Engineer: The target is a bacterial thioredoxin-like fold domain-containing protein: MQFIVYTRRGDSHGATIAGLIRALLSSRMVAGHVQLIDDPDLLRMNYISNVPTVMLDGSYISSGYVPTRSELETAIDRRQQALALSRSVFENTGDSRRWRR

The starting design is an 84-residue minibinder: SPDYWTFKEAATVIFEWFKDIVKNGGSDDELDEAKESFEAIFENFKEDGDDDDDDDDDDMTEEEFEELKKEFEEIYEKAKKKSS

Computed backbone of the complex, before any changes:
């Protein structure tokens, strides 16, 4: 899963959010990447009008505010469930394989 | 009532993540990302804290944060020295 954090140059909120996300991914043993974007042209091209803005795999988590711990954890859990469900639909072999990182 | 990050909570999760990076032999890039994130929290605390003693509402005191920062820097320097 991929997070994108849109921020402004010199704004410490972006690095804070990126660190919080990376720490949560690590503690939950979830594979993921966090990208910081502070290029004003990229913000404009992606229609980002408020910062900080946090996205996960193309969906908004927050816009114009630092996402809460609960919002981040819920987003991670929901994305993991969606990915696991998608794999289960295509590969339903009925085995008892455990969920893995 | 919003469920926002406390400063103690944010600093704790990032510090624990940083220790895991060092324990697992993380790259220089990973160490630098952790340092940047930790310093970003410190800058926010410095601006919000303002050195008054009314900030003791179950959050991290300035003394506790300075102690954590010192520990972070010692571990960071040791890790960078080993990887260089």
């Amino acid at each position: 899963m991929q997070f994108i954090v849109y921020t402004r140059r010199g704004d410490s909120h972006g690095a804070t959010i990126a660190g919080l996300i990376r720490a949560l991914l690590s503690s939950r043993m979830v594979a993921g990447h966090v990208q910081l974007i502070d290029d004003p042209d990229l913000l404009r091209m992606n229609y980002i009008s408020n910062v900080p803005t946090v996205m996960l795999d193309g969906s908004y988590i927050s816009s114009g505010y630092v996402p809460t711990r609960s919002e981040l954890e819920t987003a991670i859990d929901r994305r993991q469930q969606a990915l696991a469900l998608s794999r289960s639909v295509f590969e339903n072999t009925g085995d008892s394989r455990r969920w893995r990182r | 009532s919003p469920d926002y990050w406390t400063f103690k909570e944010a600093a704790t999760v990032i510090f624990e993540w940083f220790k895991d990076i060092v324990k697992n032999g993380g790259s220089d890039d990973e160490l630098d990302e952790a340092k940047e994130s930790f310093e970003a929290i410190f800058e926010n605390f410095k601006e919000d804290g303002d050195d008054d003693d009314d900030d003791d509402d179950d959050d991290m005191t300035e003394e506790e944060f300075e102690e954590l920062k010192k520990e972070f820097e010692e571990i960071y320097e040791k890790a960078k020295k080993k990887s260089s």

Where do they meet?

Analyst: Mostly along the target's helical stretch from Ser12 to Ser26, with loop residues Val66 to Thr68 and helical Arg69 and Leu72 beside it. The binder covers this site with an N-terminal loop and helices 1 and 2. Every structure here is computed, and every verdict on binding comes from a predicted interface score rather than a measurement.

Engineer: What happens with Val13Ala and Ser37Asp in the binder?

Analyst: The mutant scores far below the start. Val13, in helix 1, packs against target Ala23, while Ser37, in helix 2, hydrogen-bonds to the backbone of target Ala15 and Gly19. With both replaced, no reliable binding arrangement emerges. Lost packing or a crowded charge could be responsible.

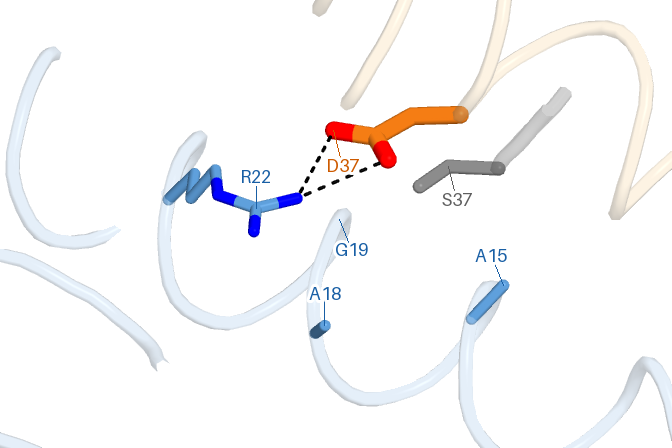
Ser37Asp near target Ala15, Ala18, Gly19 and Arg22, with the old side chain gray, the new one orange and target residues blue. Only one of the repeated predictions is pictured each time, with dashes for its possible hydrogen bonds; the text counts only contacts that most of the models share.

Engineer: And Asp3Gly, in the loop?

Analyst: Predicted binding is reduced. Asp3 only grazes target Thr68, Arg69 and Ser70, and glycine still brushes the first two. Binder Ser37 also loses its bond to target Gly19. Glycine may loosen the loop, though these faint contacts explain little.

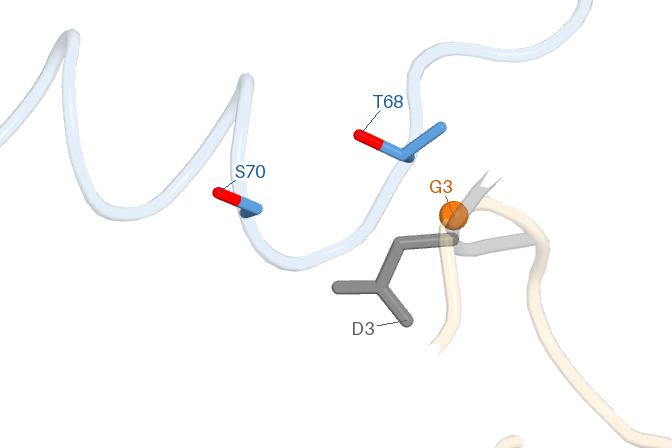
Asp3Gly beside target Thr68 and Ser70.

Engineer: What about Asn44Leu, in helix 2?

Analyst: It scores far above the start and becomes the working design. Asparagine hydrogen-bonds to target Ser12 and Thr16, whereas leucine packs against both and His13. Binder Ile41 gains packing and a backbone hydrogen bond with Thr16, although binder Trp17 leaves target Ser26. Covering this polar patch apparently pays better than hydrogen bonding to it in competition with water.

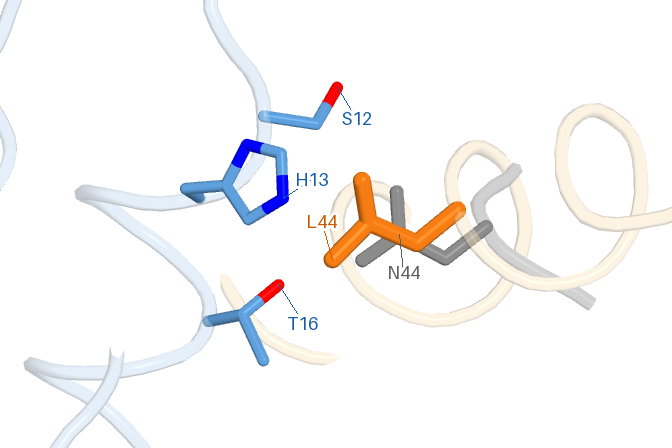
Asn44Leu with target Ser12, His13 and Thr16.

Engineer: How do Ile14Asn and Trp17Tyr fare in helix 1?

Analyst: By the model, this mutant is far less likely to bind. Ile14 lies against target Gly19 and Leu20, and asparagine keeps only Gly19. Tyrosine retains tryptophan's contacts with target Arg22 and Ala23 and adds Ser26. I suspect the polar amide suits this greasy surface poorly, but the smaller ring could also contribute.

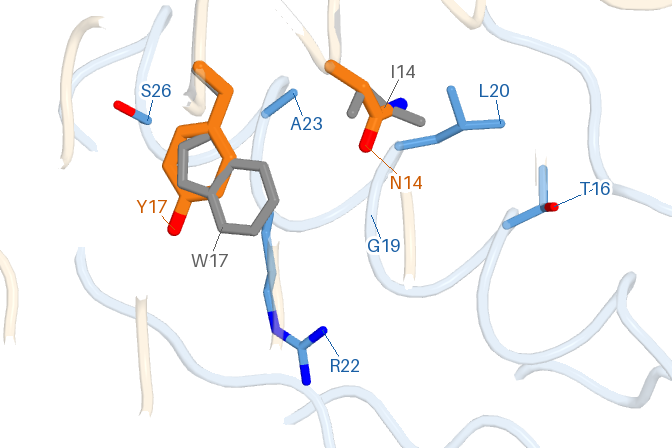
Ile14Asn and Trp17Tyr facing target Thr16, Gly19, Leu20, Arg22, Ala23 and Ser26.

Engineer: Suppose Ile14Asn comes with Asp20Asn instead.

Analyst: Predicted binding is sharply reduced, and the model cannot place the binder with confidence. Binder Asp20, in helix 1, has no consistent target contact to lose. That points toward the loss of Ile14's hydrophobic packing, though Ile14Asn never appears alone.

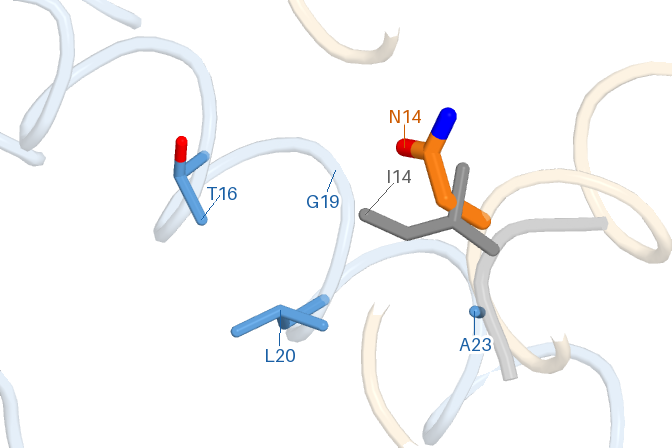
Ile14Asn near target Thr16, Gly19, Leu20 and Ala23.

Engineer: What do Ile41Thr and Gly49Leu do in helix 2?

Analyst: Together they are predicted to stabilize the complex, and both join the working design. Threonine keeps isoleucine's packing and backbone hydrogen bond with target Thr16, and binder Ala40 gains a backbone bond there too. Position 49 stays off the target. Threonine may fit the polar surroundings better, or leucine may steady the helix; the pair cannot separate these effects.

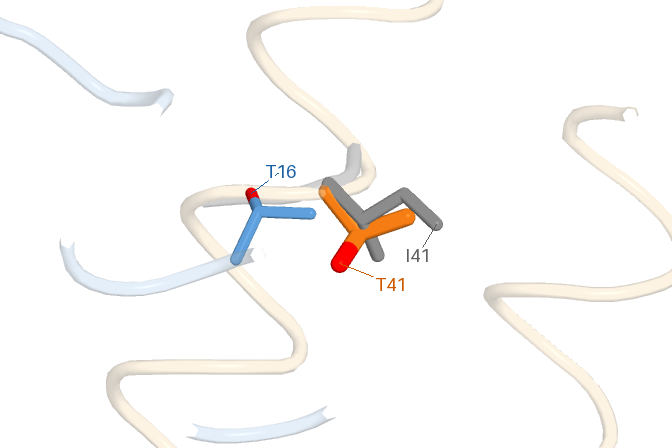
Ile41Thr beside target Thr16.

Engineer: And Glu9Ala with Ala10Arg, in helix 1?

Analyst: The mutant scores far below the working design, with no dependable docking. Glu9 forms a salt bridge with target Arg69, and Ala10 just reaches target Leu20. The mutations remove a favorable charge and put a bulky positive group near that leucine, so either could be costly.

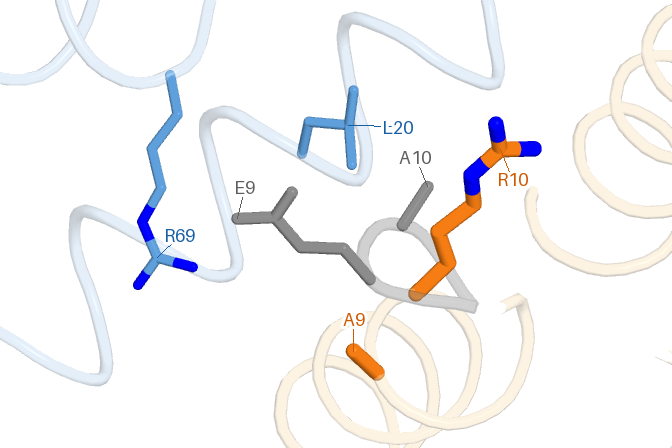
Glu9Ala and Ala10Arg laid onto the earlier design's pose, with target Leu20 and Arg69.

Engineer: How about Ser37Arg?

Analyst: It is predicted to destabilize the complex severely. Serine's bonds to the target backbone give way to an uncertain placement of the whole binder. Arginine is probably too long for a spot so close to target Ala15 and Gly19, and target Arg22 may repel it.

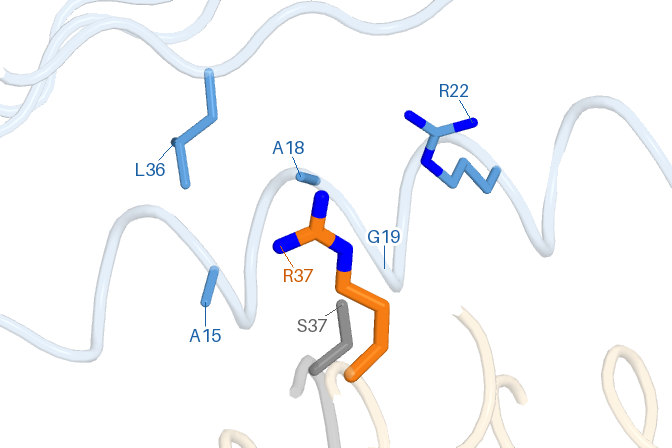
Ser37Arg among target Ala15, Ala18, Gly19, Arg22 and Leu36.

Engineer: What does Glu74Lys do in helix 3?

Analyst: Predicted binding is essentially unchanged. Neither side chain makes steady contact with the target, so the reversed charge presumably faces solvent. The working design keeps glutamate.

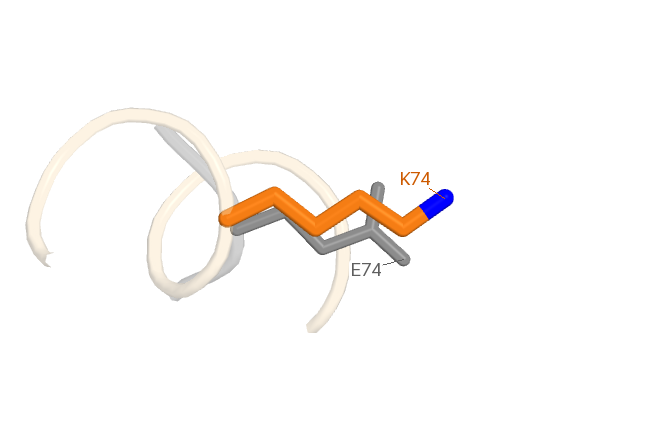
Glu74Lys, with no target residue close enough to draw.

Engineer: And Glu43Lys, in helix 2?

Analyst: It scores about level with the working design and is not kept. Glutamate skims target Ser12 and lysine packs against it, while binder Ala40 loses its backbone bond to target Thr16. This edge seems to tolerate either charge.

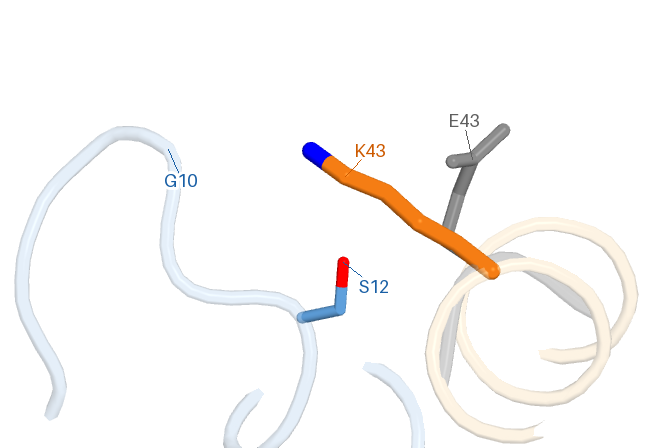
Glu43Lys near target Gly10 and Ser12.

Engineer: What about Trp5Tyr, in the loop?

Analyst: The model makes this mutant less likely to bind. Tryptophan packs against target Leu20, Leu24, Thr68 and Arg69 and hydrogen-bonds to the Pro67 backbone. Tyrosine keeps only Leu20 and Arg69. Binder Asp3 gains a backbone-to-backbone bond with Arg69, but binder Val13 loses target Ala23, and Ala40 loses its Thr16 bond. A single ring seems too small to span this pocket.

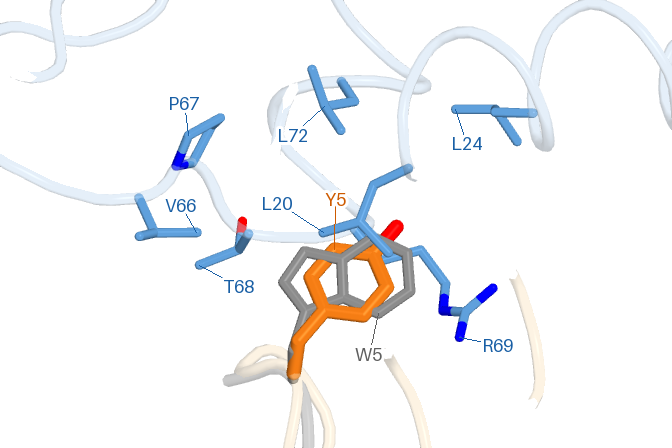
Trp5Tyr with target Leu20, Leu24, Val66, Pro67, Thr68, Arg69 and Leu72.

Engineer: How does Ser37Glu fare?

Analyst: It scores far below the working design. Glutamate packs against target Ala15, Ala18, Gly19 and Arg22, even forming a salt bridge with that arginine. However, serine's backbone bonds disappear, and binder Glu36 comes off Ala15. Since both charges fare badly here, bulk or charge burial is the likely problem.

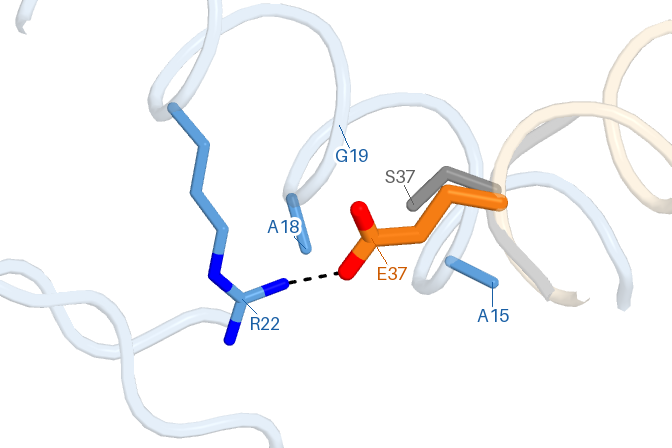
Ser37Glu among target Ala15, Ala18, Gly19 and Arg22.

Engineer: And Tyr4Ala with Val13Leu?

Analyst: Predicted binding is improved, so the working design takes both. In the loop, alanine gives up most of tyrosine's contact with target Thr68. Leucine keeps valine's contact with target Ala23 and extends to Leu24. That added hydrophobic reach is a plausible cause, although neither mutation is isolated.

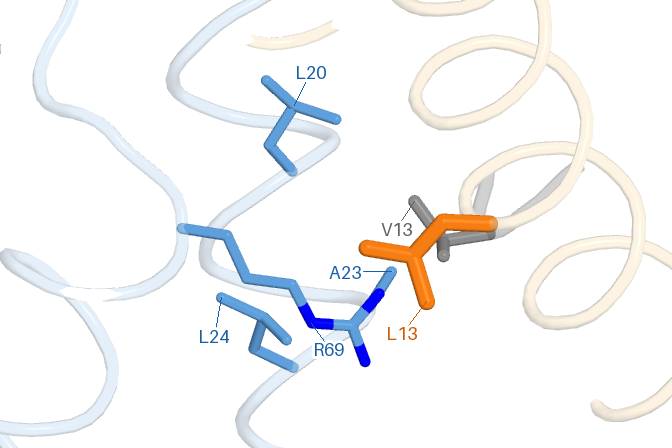
Val13Leu near target Leu20, Ala23, Leu24 and Arg69.

Engineer: What happens with Trp5Val?

Analyst: It is predicted to destabilize the complex greatly. Valine retains target Leu20 and Arg69 but loses Leu24, Thr68 and the Pro67 bond. Binder Leu13 also leaves target Ala23 and Leu24, and Ile14 leaves Leu20. The large indole appears to help seat helix 1 as well as fill its own pocket.

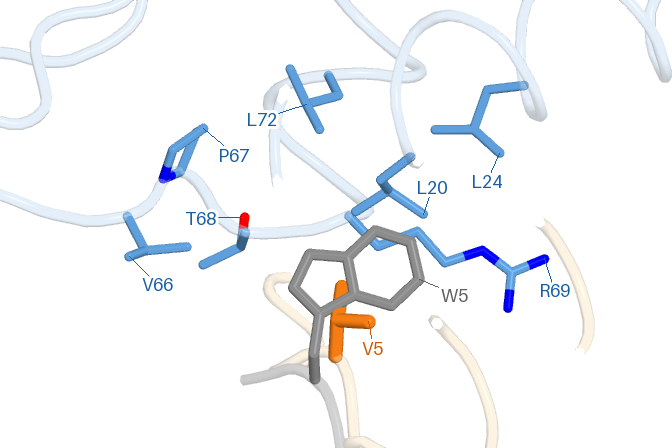
Trp5Val with target Leu20, Leu24, Val66, Pro67, Thr68, Arg69 and Leu72.

Engineer: What about Ser37Ala with Glu43Lys?

Analyst: The mutant is about as likely to bind, by the model, and neither mutation is kept. Alanine trades serine's hydrogen bonds for light contact with target Ala15, Thr16 and Gly19, while lysine brushes Gly10 and Ser12. Binder Ala10 gains packing on target Leu20, and Ile14 loses Gly19. At target Thr16, binder Thr41 swaps packing for a hydrogen bond and Ala40 loses its bond. Smallness seems to matter more at position 37 than the hydroxyl.

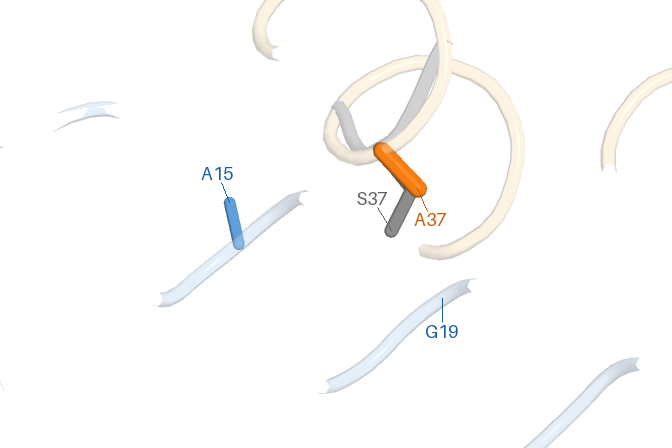
Ser37Ala near target Ala15 and Gly19, with the old binder laid onto the new pose.

Engineer: And Glu43Lys alone on this working design?

Analyst: Predicted binding again hardly moves, so glutamate stays. As before, lysine turns a glancing contact with target Ser12 into packing, while Ala40's bond to Thr16 disappears.

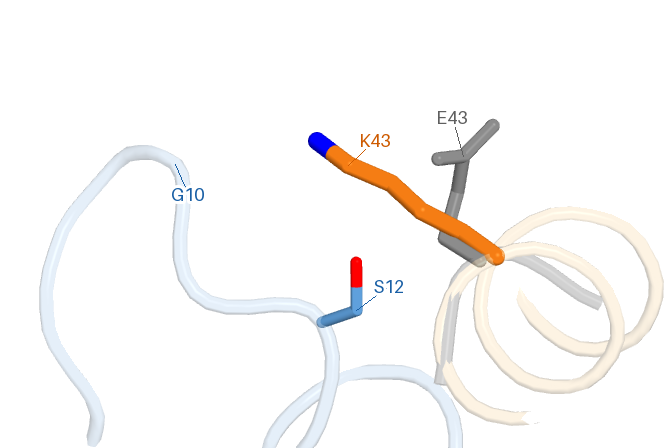
Glu43Lys beside target Gly10 and Ser12.

Engineer: Which design comes out best overall?

Analyst: The one carrying Tyr4Ala, Val13Leu, Ile41Thr, Asn44Leu and Gly49Leu. It scores far above the start, with a confidently predicted interface.

Its sequence is: SPDAWTFKEAATLIFEWFKDIVKNGGSDDELDEAKESFEATFELFKEDLDDDDDDDDDDMTEEEFEELKKEFEEIYEKAKKKSS

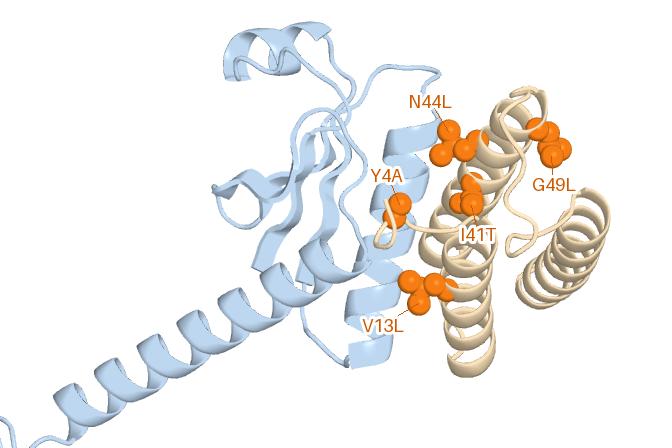
The final complex, with the target pale blue, the binder pale orange and side chains that differ from the start as orange spheres.

Engineer: So what does this target want from a binder?

Analyst: The predictions favor tryptophan at binder position 5, bridging target Leu20, Leu24 and the Pro67 region, and leucine at 44, covering Ser12, His13 and Thr16. Between them, the best design has hydrophobic Leu13, Ile14 and Trp17 along target Gly19 to Leu24, a salt bridge from Glu33 to target Arg22, and Ala40 and Thr41 against target Thr16, though their individual contributions are less certain. Position 37 should stay small, as serine or alanine.

They disfavor larger, charged residues at 37, smaller ones at 5 and glycine at 3. Paired mutations also warn against asparagine at 14, and against losing Glu9 while adding arginine at 10. Charge at 43 and 74 makes little predicted difference.